# Mutating a nanobody against a Variovorax ferredoxin domain protein

The target is a (2Fe-2S) ferredoxin domain-containing protein from an unclassified Variovorax, possibly just one domain of it. The site is an alanine-rich helix, flanked by acidic residues, together with a neighbouring loop and strand.

Target sequence: MTRHEDDKSTGRTPLVDVKFRGAVLVCGDCEDRSSGPRKLRARDVRKLLKQDLGAARFRLRVVESSCLGLCPKKAMALVALAGAARALAAEVRSTDDVAAFAAATVAICKDGTS

Starting binder, a 116-residue nanobody: EVKLVESGGGLVQPGGSLRLSCAASGSDSRIVLMGWYRQTPGKQRDLVADIVTEYNIYYGDSVKGRFTISRDNTKNTVYLQMNSLKPEDTAVYYCYGVSVGLEEYWGQGTQVTVSS

Structure prediction before any mutation:
Amino acid sequence: MTRHEDDKSTGRTPLVDVKFRGAVLVCGDCEDRSSGPRKLRARDVRKLLKQDLGAARFRLRVVESSCLGLCPKKAMALVALAGAARALAAEVRSTDDVAAFAAATVAICKDGTS
Amino acid sequence: EVKLVESGGGLVQPGGSLRLSCAASGSDSRIVLMGWYRQTPGKQRDLVADIVTEYNIYYGDSVKGRFTISRDNTKNTVYLQMNSLKPEDTAVYYCYGVSVGLEEYWGQGTQVTVSS
């Protein structure tokens, strides 16, 4: 009647703790579209975001993603999933737009923590 | 550089309404978030509400359902409609803004008093 005992029978969980409090998704597919951004590459936008978000008091993971479903003309889609149930999206066309998105992301991340 | 000017505070009876306005002057920086904090003597400032876009809004739990924040992007102005006011809402209300450069701006504050 005994079955093999494996790690699953000991109450293990696939759920883990992480140090980051959220993520910023950078569309990696946007730069490959013929109607996509001409001056912005996901690699460079990620670098800028990491610099700008580094001023935040908590960590956000900046990751490249596949299509985010926005498909903006001549722009790259960004989404922040940070600050409780508060998503922020942007269609960025310049480094100034990236800076504005980063600032808004930091600002909303501070809301619930005071 | 950026200056926040509040208006609309005052004395009101419980159950009453007030509308606060805050205009940002100074054209140098894009303001990405505007909102309000409030402070009672001896306590830290509490976030009341803030707004990034028409639908990207935060409300503190104690004001949700009673207060409505809105923003007029053409006037760089934020509004706080305060309904069903309670004595617990008595505080100095400060306009708050964050620019692209992550600079924080605070107004001088306007007193709201809810008393019979």

All structures here are computed models of the complex, and all outcomes are predictions from them, not measurements. Numbering runs sequentially along each chain rather than by an antibody scheme.

At the start, binder R30 in CDR1 forms a salt bridge with target D97, and binder D50 in CDR2 forms one with target R86. Binder V32 and L33 in CDR1, and V98, V100 and L102 in CDR3, lie along the helix. Every mutation is in the binder, and each mutant is built from and compared with the incumbent, the best design so far.

## V32G, I51T, Y58R

Q: What happens to binding in the V32G, I51T, Y58R mutant?

A: It is predicted to fall sharply. In the incumbent, V32 rests on target A100, A103 and A104, I51 grazes target R86, and Y58 leans on target D111. The mutant has no reliable placement, so its contacts are unknown. Glycine may leave the alanines uncovered, but its effect cannot be separated from the others.

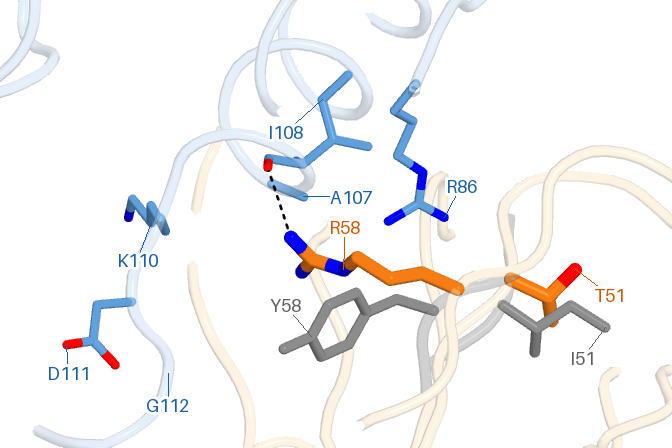
Y58R and I51T near target R86, I108 and D111, with old side chains gray, new ones orange and target residues blue. Each close-up shows one of several predicted models, with close polar atoms joined by dashes; only those that persist from model to model count as bonds in the text.

## R30Y, V52K, N56V, L102V

Q: Could R30Y, V52K, N56V and L102V cost the binder some of its grip?

A: Yes, the predicted grip loosens greatly, and no dependable complex emerges. Tyrosine cannot keep R30's salt bridge to target D97, and valine lacks the amide with which N56 can hydrogen-bond to the target's R86 loop. V52K also brings charge toward nonpolar target L88, A104 and I108, while L102V shortens the side chain on target A103 and V106.

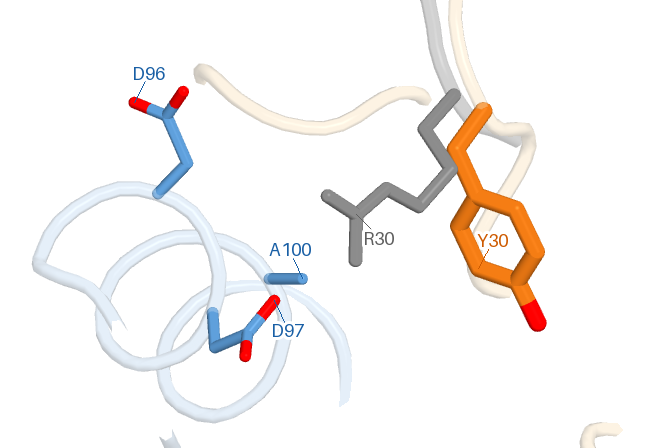
R30Y, superposed near target D96, D97 and A100.

## V32F, D50Y, I51Y, L102F

Q: Evaluate V32F, D50Y, I51Y and L102F: better binder, worse binder, or equivalent?

A: A far worse binder by prediction, with no trustworthy placement. D50Y removes the charge that pairs with target R86, and I51Y adds bulk nearby. Rings at binder 32 and 102 may crowd the helix around target A103, which smaller side chains already reach.

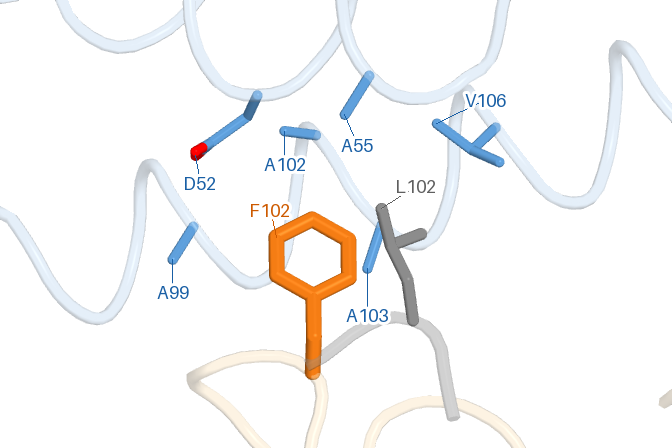
L102F with target A99, A102, A103 and V106.

## R30G, N56Y, Y58F, V98I

Q: Judge the R30G, N56Y, Y58F, V98I mutant: does binding drop?

A: Yes, computed binding drops steeply. The mutations remove the partner of target D97, replace the amide beside target R86, take the hydroxyl off the ring at target D111 and enlarge the residue on target A107. Lost polar contacts are a plausible cause, though the model is too uncertain to show it.

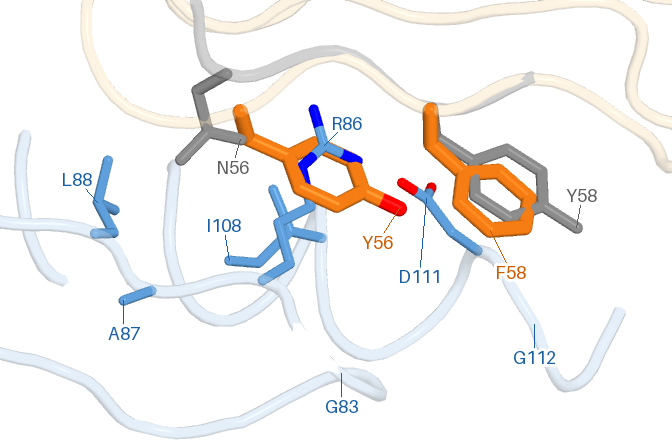
N56Y and Y58F, superposed near target R86, A87, L88 and D111.

## R30M, L33A, D50E

Q: Can you tell me whether R30M, L33A and D50E improve or worsen binding?

A: They worsen predicted binding. M30 still touches target A100 but loses the salt bridge to target D97, and A33 scarcely reaches target A107, where leucine sat. E50 gives up the bridge to target R86 and presses against target D111, a like charge.

Binder N56 also loses its hold on target R86. New packing, of binder V52 and Y58 on target I108 and binder Y55 on target R86, apparently fails to compensate. The starting design remains the incumbent.

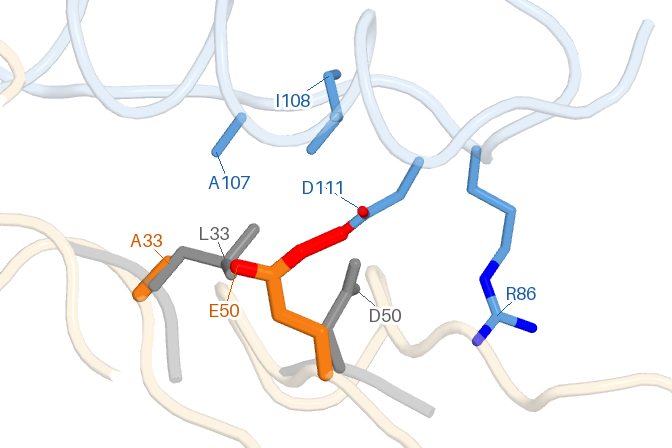
D50E and L33A with target R86, A107, I108 and D111.

## V52T, E54F, Y55G, Y58F

Q: What happens to binding with V52T, E54F, Y55G and Y58F?

A: It is predicted to go up, and all four mutations carry forward into a new incumbent. E54 has no lasting contact, whereas F54 lies against target A90, A100 and F101, spanning strand and helix. T52 settles on target A104, which valine only brushes. The ring at binder 58 moves from target D111 to R86, and binder 55 has no steady contact before or after.

Elsewhere, binder L33 gains target I108, and binder Y37 hydrogen-bonds to target D111 as binder L47 leaves it. Binder N56 loses its hydrogen bonds to target R86, and now sits on target L88 and bonds to the backbone of target A89. Burying a ring on nonpolar surface is an appealing explanation, but no mutant tests E54F alone.

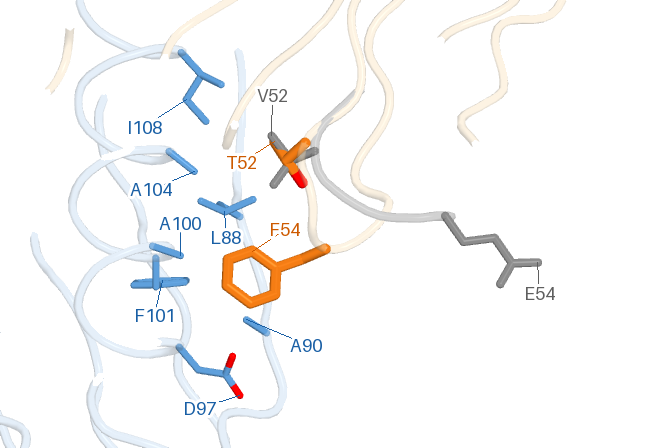
E54F and V52T, superposed near target A90, A100, F101 and A104.

## F54R, F58Y, G101R, L102K

Q: Could F54R, F58Y, G101R and L102K weaken the binder's grip?

A: Yes, the modelled grip loosens drastically, leaving no convincing complex. Charged side chains replace F54, on target A90, A100 and F101, and L102, on target A103 and V106. Those nonpolar patches probably cannot repay the cost of stripping water from a charge. F58Y restores a hydroxyl near target R86, and binder G101 has no steady contact to lose.

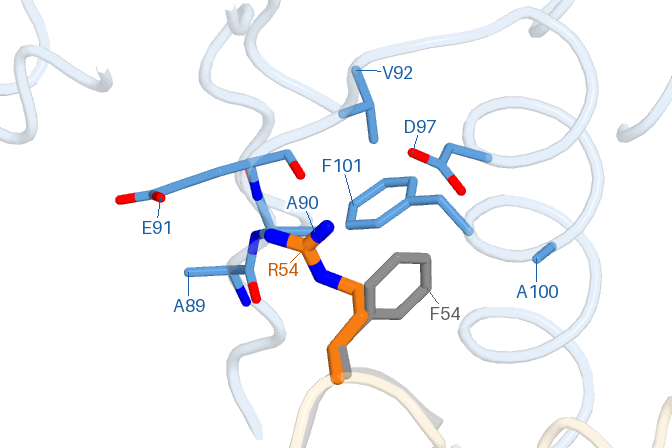
F54R, superposed near target A90, V92, D97 and F101.

## F54Y, N56I, I57E, L102H

Q: Evaluate F54Y, N56I, I57E and L102H: better, worse, or equivalent?

A: Far worse in predicted binding, and the new contacts cannot be read with confidence. F54Y and L102H add polarity beside target F101 and V106 respectively, while N56I removes the amide near the backbone of target A89. Binder I57 skims target R86, but any attraction a glutamate offers there does not rescue the set.

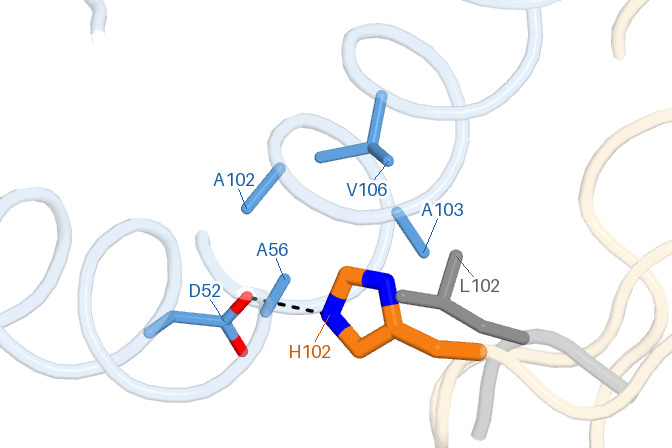
L102H with target D52, A56, A103 and V106.

## N56L, F58Y, L102I

Q: Judge the N56L, F58Y, L102I mutant: does binding fall?

A: Yes, it is expected to fall a long way, with no settled binding position. The hydroxyl added near target R86 and the altered branching over target A103 and V106 look mild. Leucine's side chain cannot reproduce N56's hydrogen bond to target A89, making N56L a reasonable but unproven suspect.

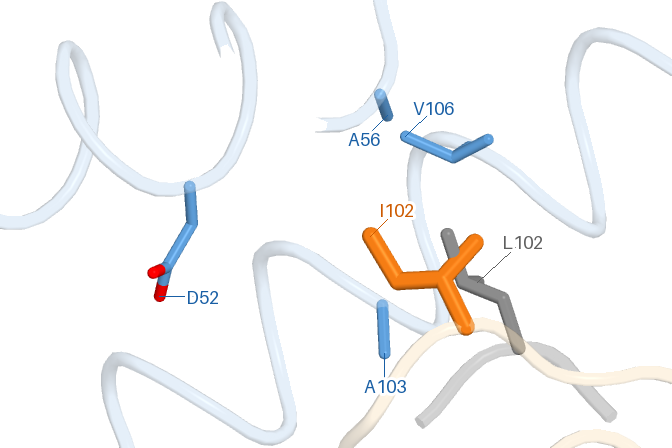
L102I with target D52, A56, A103 and V106.

## V32A, F54L, F58L

Q: Can you tell me whether V32A, F54L and F58L help or hurt binding?

A: They hurt predicted binding badly, and the mutant cannot be placed reliably. Each side chain stays nonpolar but shrinks: V32 on the helix alanines, F54 on target A90, A100 and F101, and F58 on target R86. This suggests that size and shape matter as well as hydrophobicity.

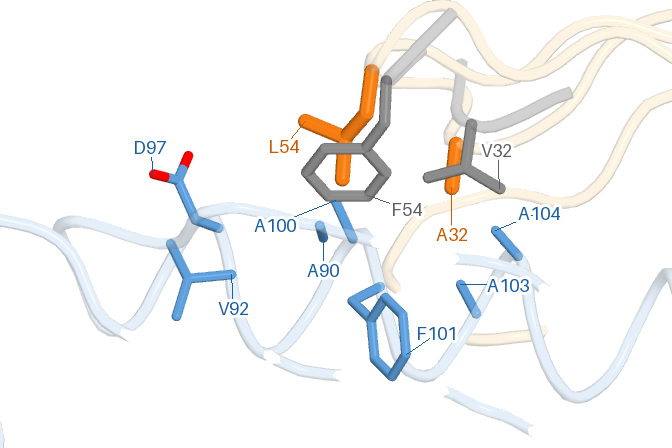
F54L and V32A with target A90, A100, F101, A103 and A104.

## N56V, V100W, L102Y

Q: What happens to binding in the N56V, V100W, L102Y mutant?

A: Computed binding goes far down, and the mutant's contacts are uncertain. Large rings replace V100, on target A99, and L102, on target A103 and V106, and may hold CDR3 away from the helix. N56V also removes the polar side chain facing the target strand.

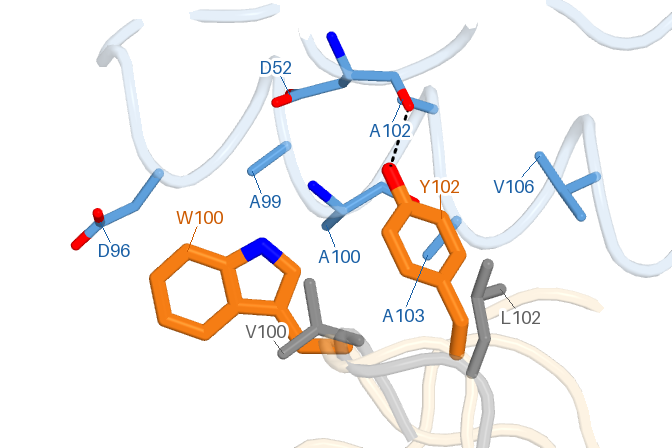
L102Y and V100W with target D96, A99, A103 and V106.

## L33V, Y96P, G101R

Q: Could L33V, Y96P and G101R cost the binder some of its grip?

A: No, the predicted grip tightens, and this mutant becomes the incumbent with all three mutations. V33 keeps leucine's contacts with target A107 and I108 and adds target A104. Binder Y96 only grazes target D111, and neither P96 nor R101 touches the target steadily.

Binder D50 and T52 now lie against target I108, and binder F54 reaches target D97. Binder Y37 loses its hydrogen bond to target D111, and D50 its salt bridge to target R86. The shorter valine may let the helix sit more snugly, although indirect effects of proline or arginine are also possible.

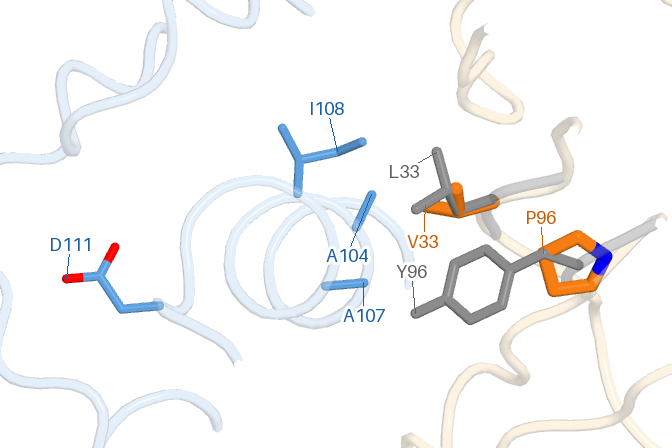
L33V and Y96P with target A104, A107, I108 and D111.

## V33I, N56I, F58L, L102R

Q: Evaluate V33I, N56I, F58L and L102R: better binder, worse binder, or equivalent?

A: A much worse binder by prediction, without a credible placement. The incumbent's F58 now spreads over target A84, R86, L88 and I108, a surface leucine may not cover. V33I adds bulk near target A104, N56I drops the amide by target A89, and L102R brings charge to target A103 and V106. Any of these could contribute.

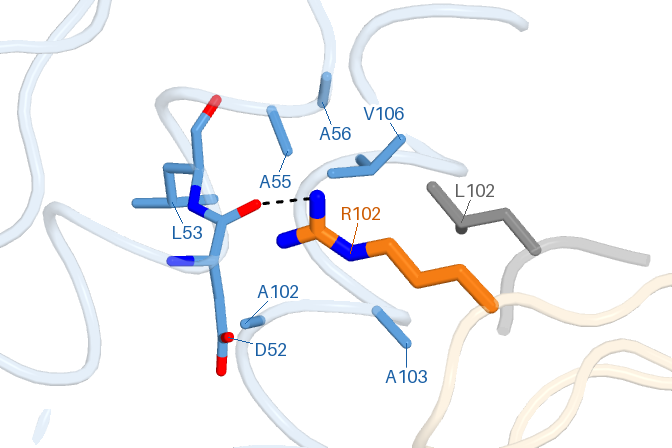
L102R with target D52, A56, A103 and V106.

## F54E, V100I, L102Y

Q: Judge the F54E, V100I, L102Y mutant: does binding drop?

A: Yes, modelled binding drops heavily, and no clear complex forms. In the incumbent, F54 nestles among target A90, V92, D97, A100 and F101. Glutamate would likely forfeit that packing and might repel target D97. V100I and L102Y also add bulk over target A99 and A103, so the cause is not isolated.

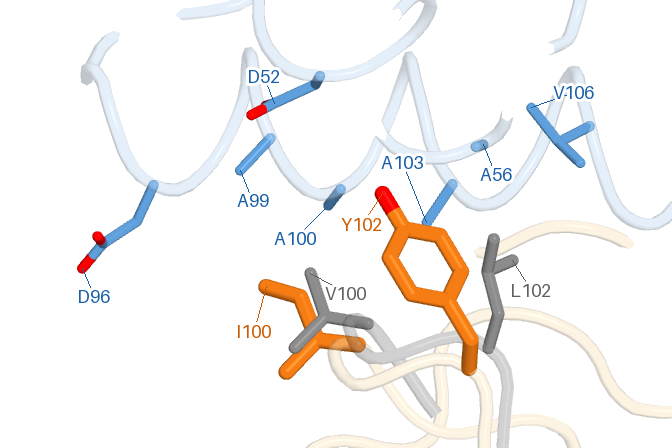
L102Y and V100I, superposed near target A99, A100, A103 and V106.

## V33Y, F54A, L102W

Q: Can you tell me whether V33Y, F54A and L102W improve or worsen binding?

A: They greatly worsen predicted binding, leaving the binder's position unresolved. F54A removes the ring that lies between strand and helix. V33Y and L102W add rings where compact side chains already meet target A107 and V106 respectively, so a gap and crowding may act together.

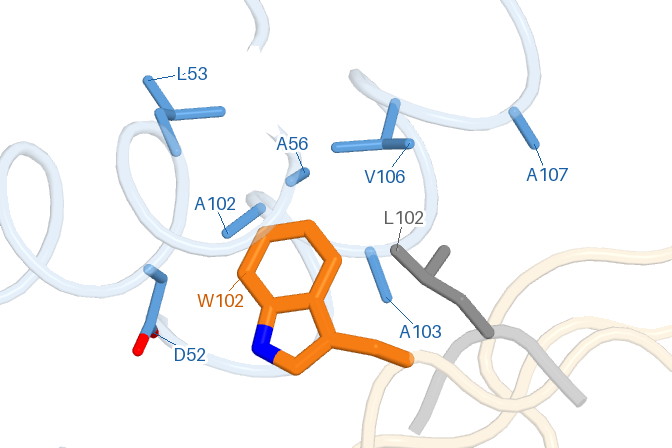
L102W with target L53, A56, A103 and V106.

## V32F, V33R, V100T, L102V

Q: What happens to binding with V32F, V33R, V100T and L102V?

A: It is expected to go down severely, so the incumbent stands. All the replaced residues lie on the helix between target A99 and I108. Bulk at binder 32, charge at 33, polarity at 100 and a shorter reach at 102 could each disturb that fit, but no reliable structure tells them apart.

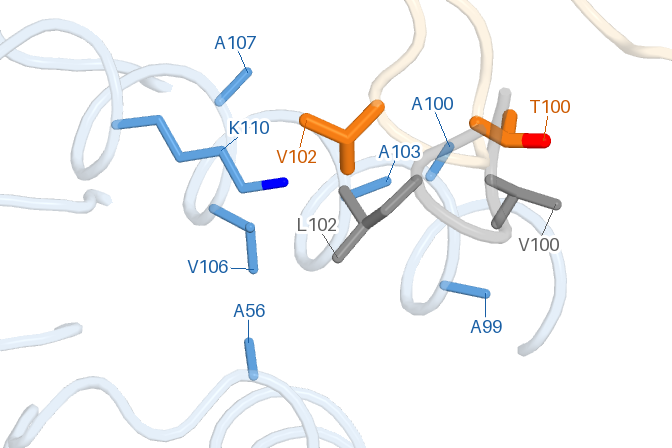
L102V and V100T with target A99, A100, A103 and V106.

## The best design and what the target wants

The best design carries L33V, V52T, E54F, Y55G, Y58F, Y96P and G101R. It is predicted to bind far better than the start, with moderate confidence in the modelled interface.

Final sequence: EVKLVESGGGLVQPGGSLRLSCAASGSDSRIVVMGWYRQTPGKQRDLVADITTFGNIFYGDSVKGRFTISRDNTKNTVYLQMNSLKPEDTAVYYCPGVSVRLEEYWGQGTQVTVSS

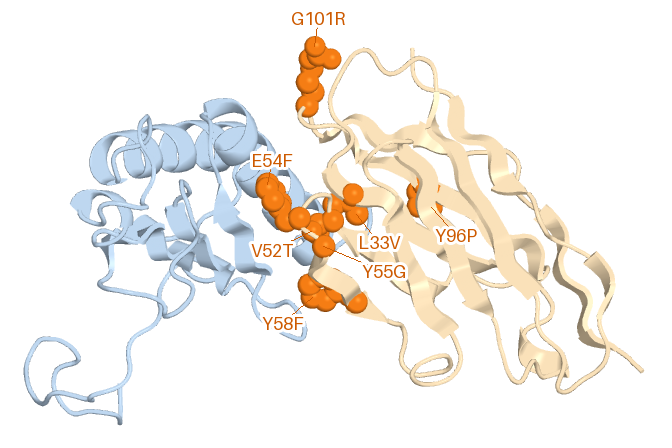
The whole final complex, with the target pale blue, the binder pale orange and side chains that differ from the start as orange spheres.

The predictions favor modest aliphatic side chains along the target helix: valines at binder 32, 33, 98 and 100, and leucine at 102. Toward the strand and loop, they favor phenylalanine at binder 54, against target A90, V92 and F101, and at binder 58, against target R86, L88 and I108. Binder T52 adds compact packing on target A104 and I108, and binder D50 also meets I108.

The favored polar contacts are binder R30's salt bridge to target D97, binder N56's hydrogen bond to the backbone of target A89, and binder I57's backbone hydrogen bond to target R86. The salt bridge to target R86 appears dispensable.

The predictions disfavor combinations that put rings or charges on the aliphatic positions, shrink either phenylalanine, or replace binder R30 or N56. Because the mutations all come in groups, these preferences are inferences rather than tests of single residues.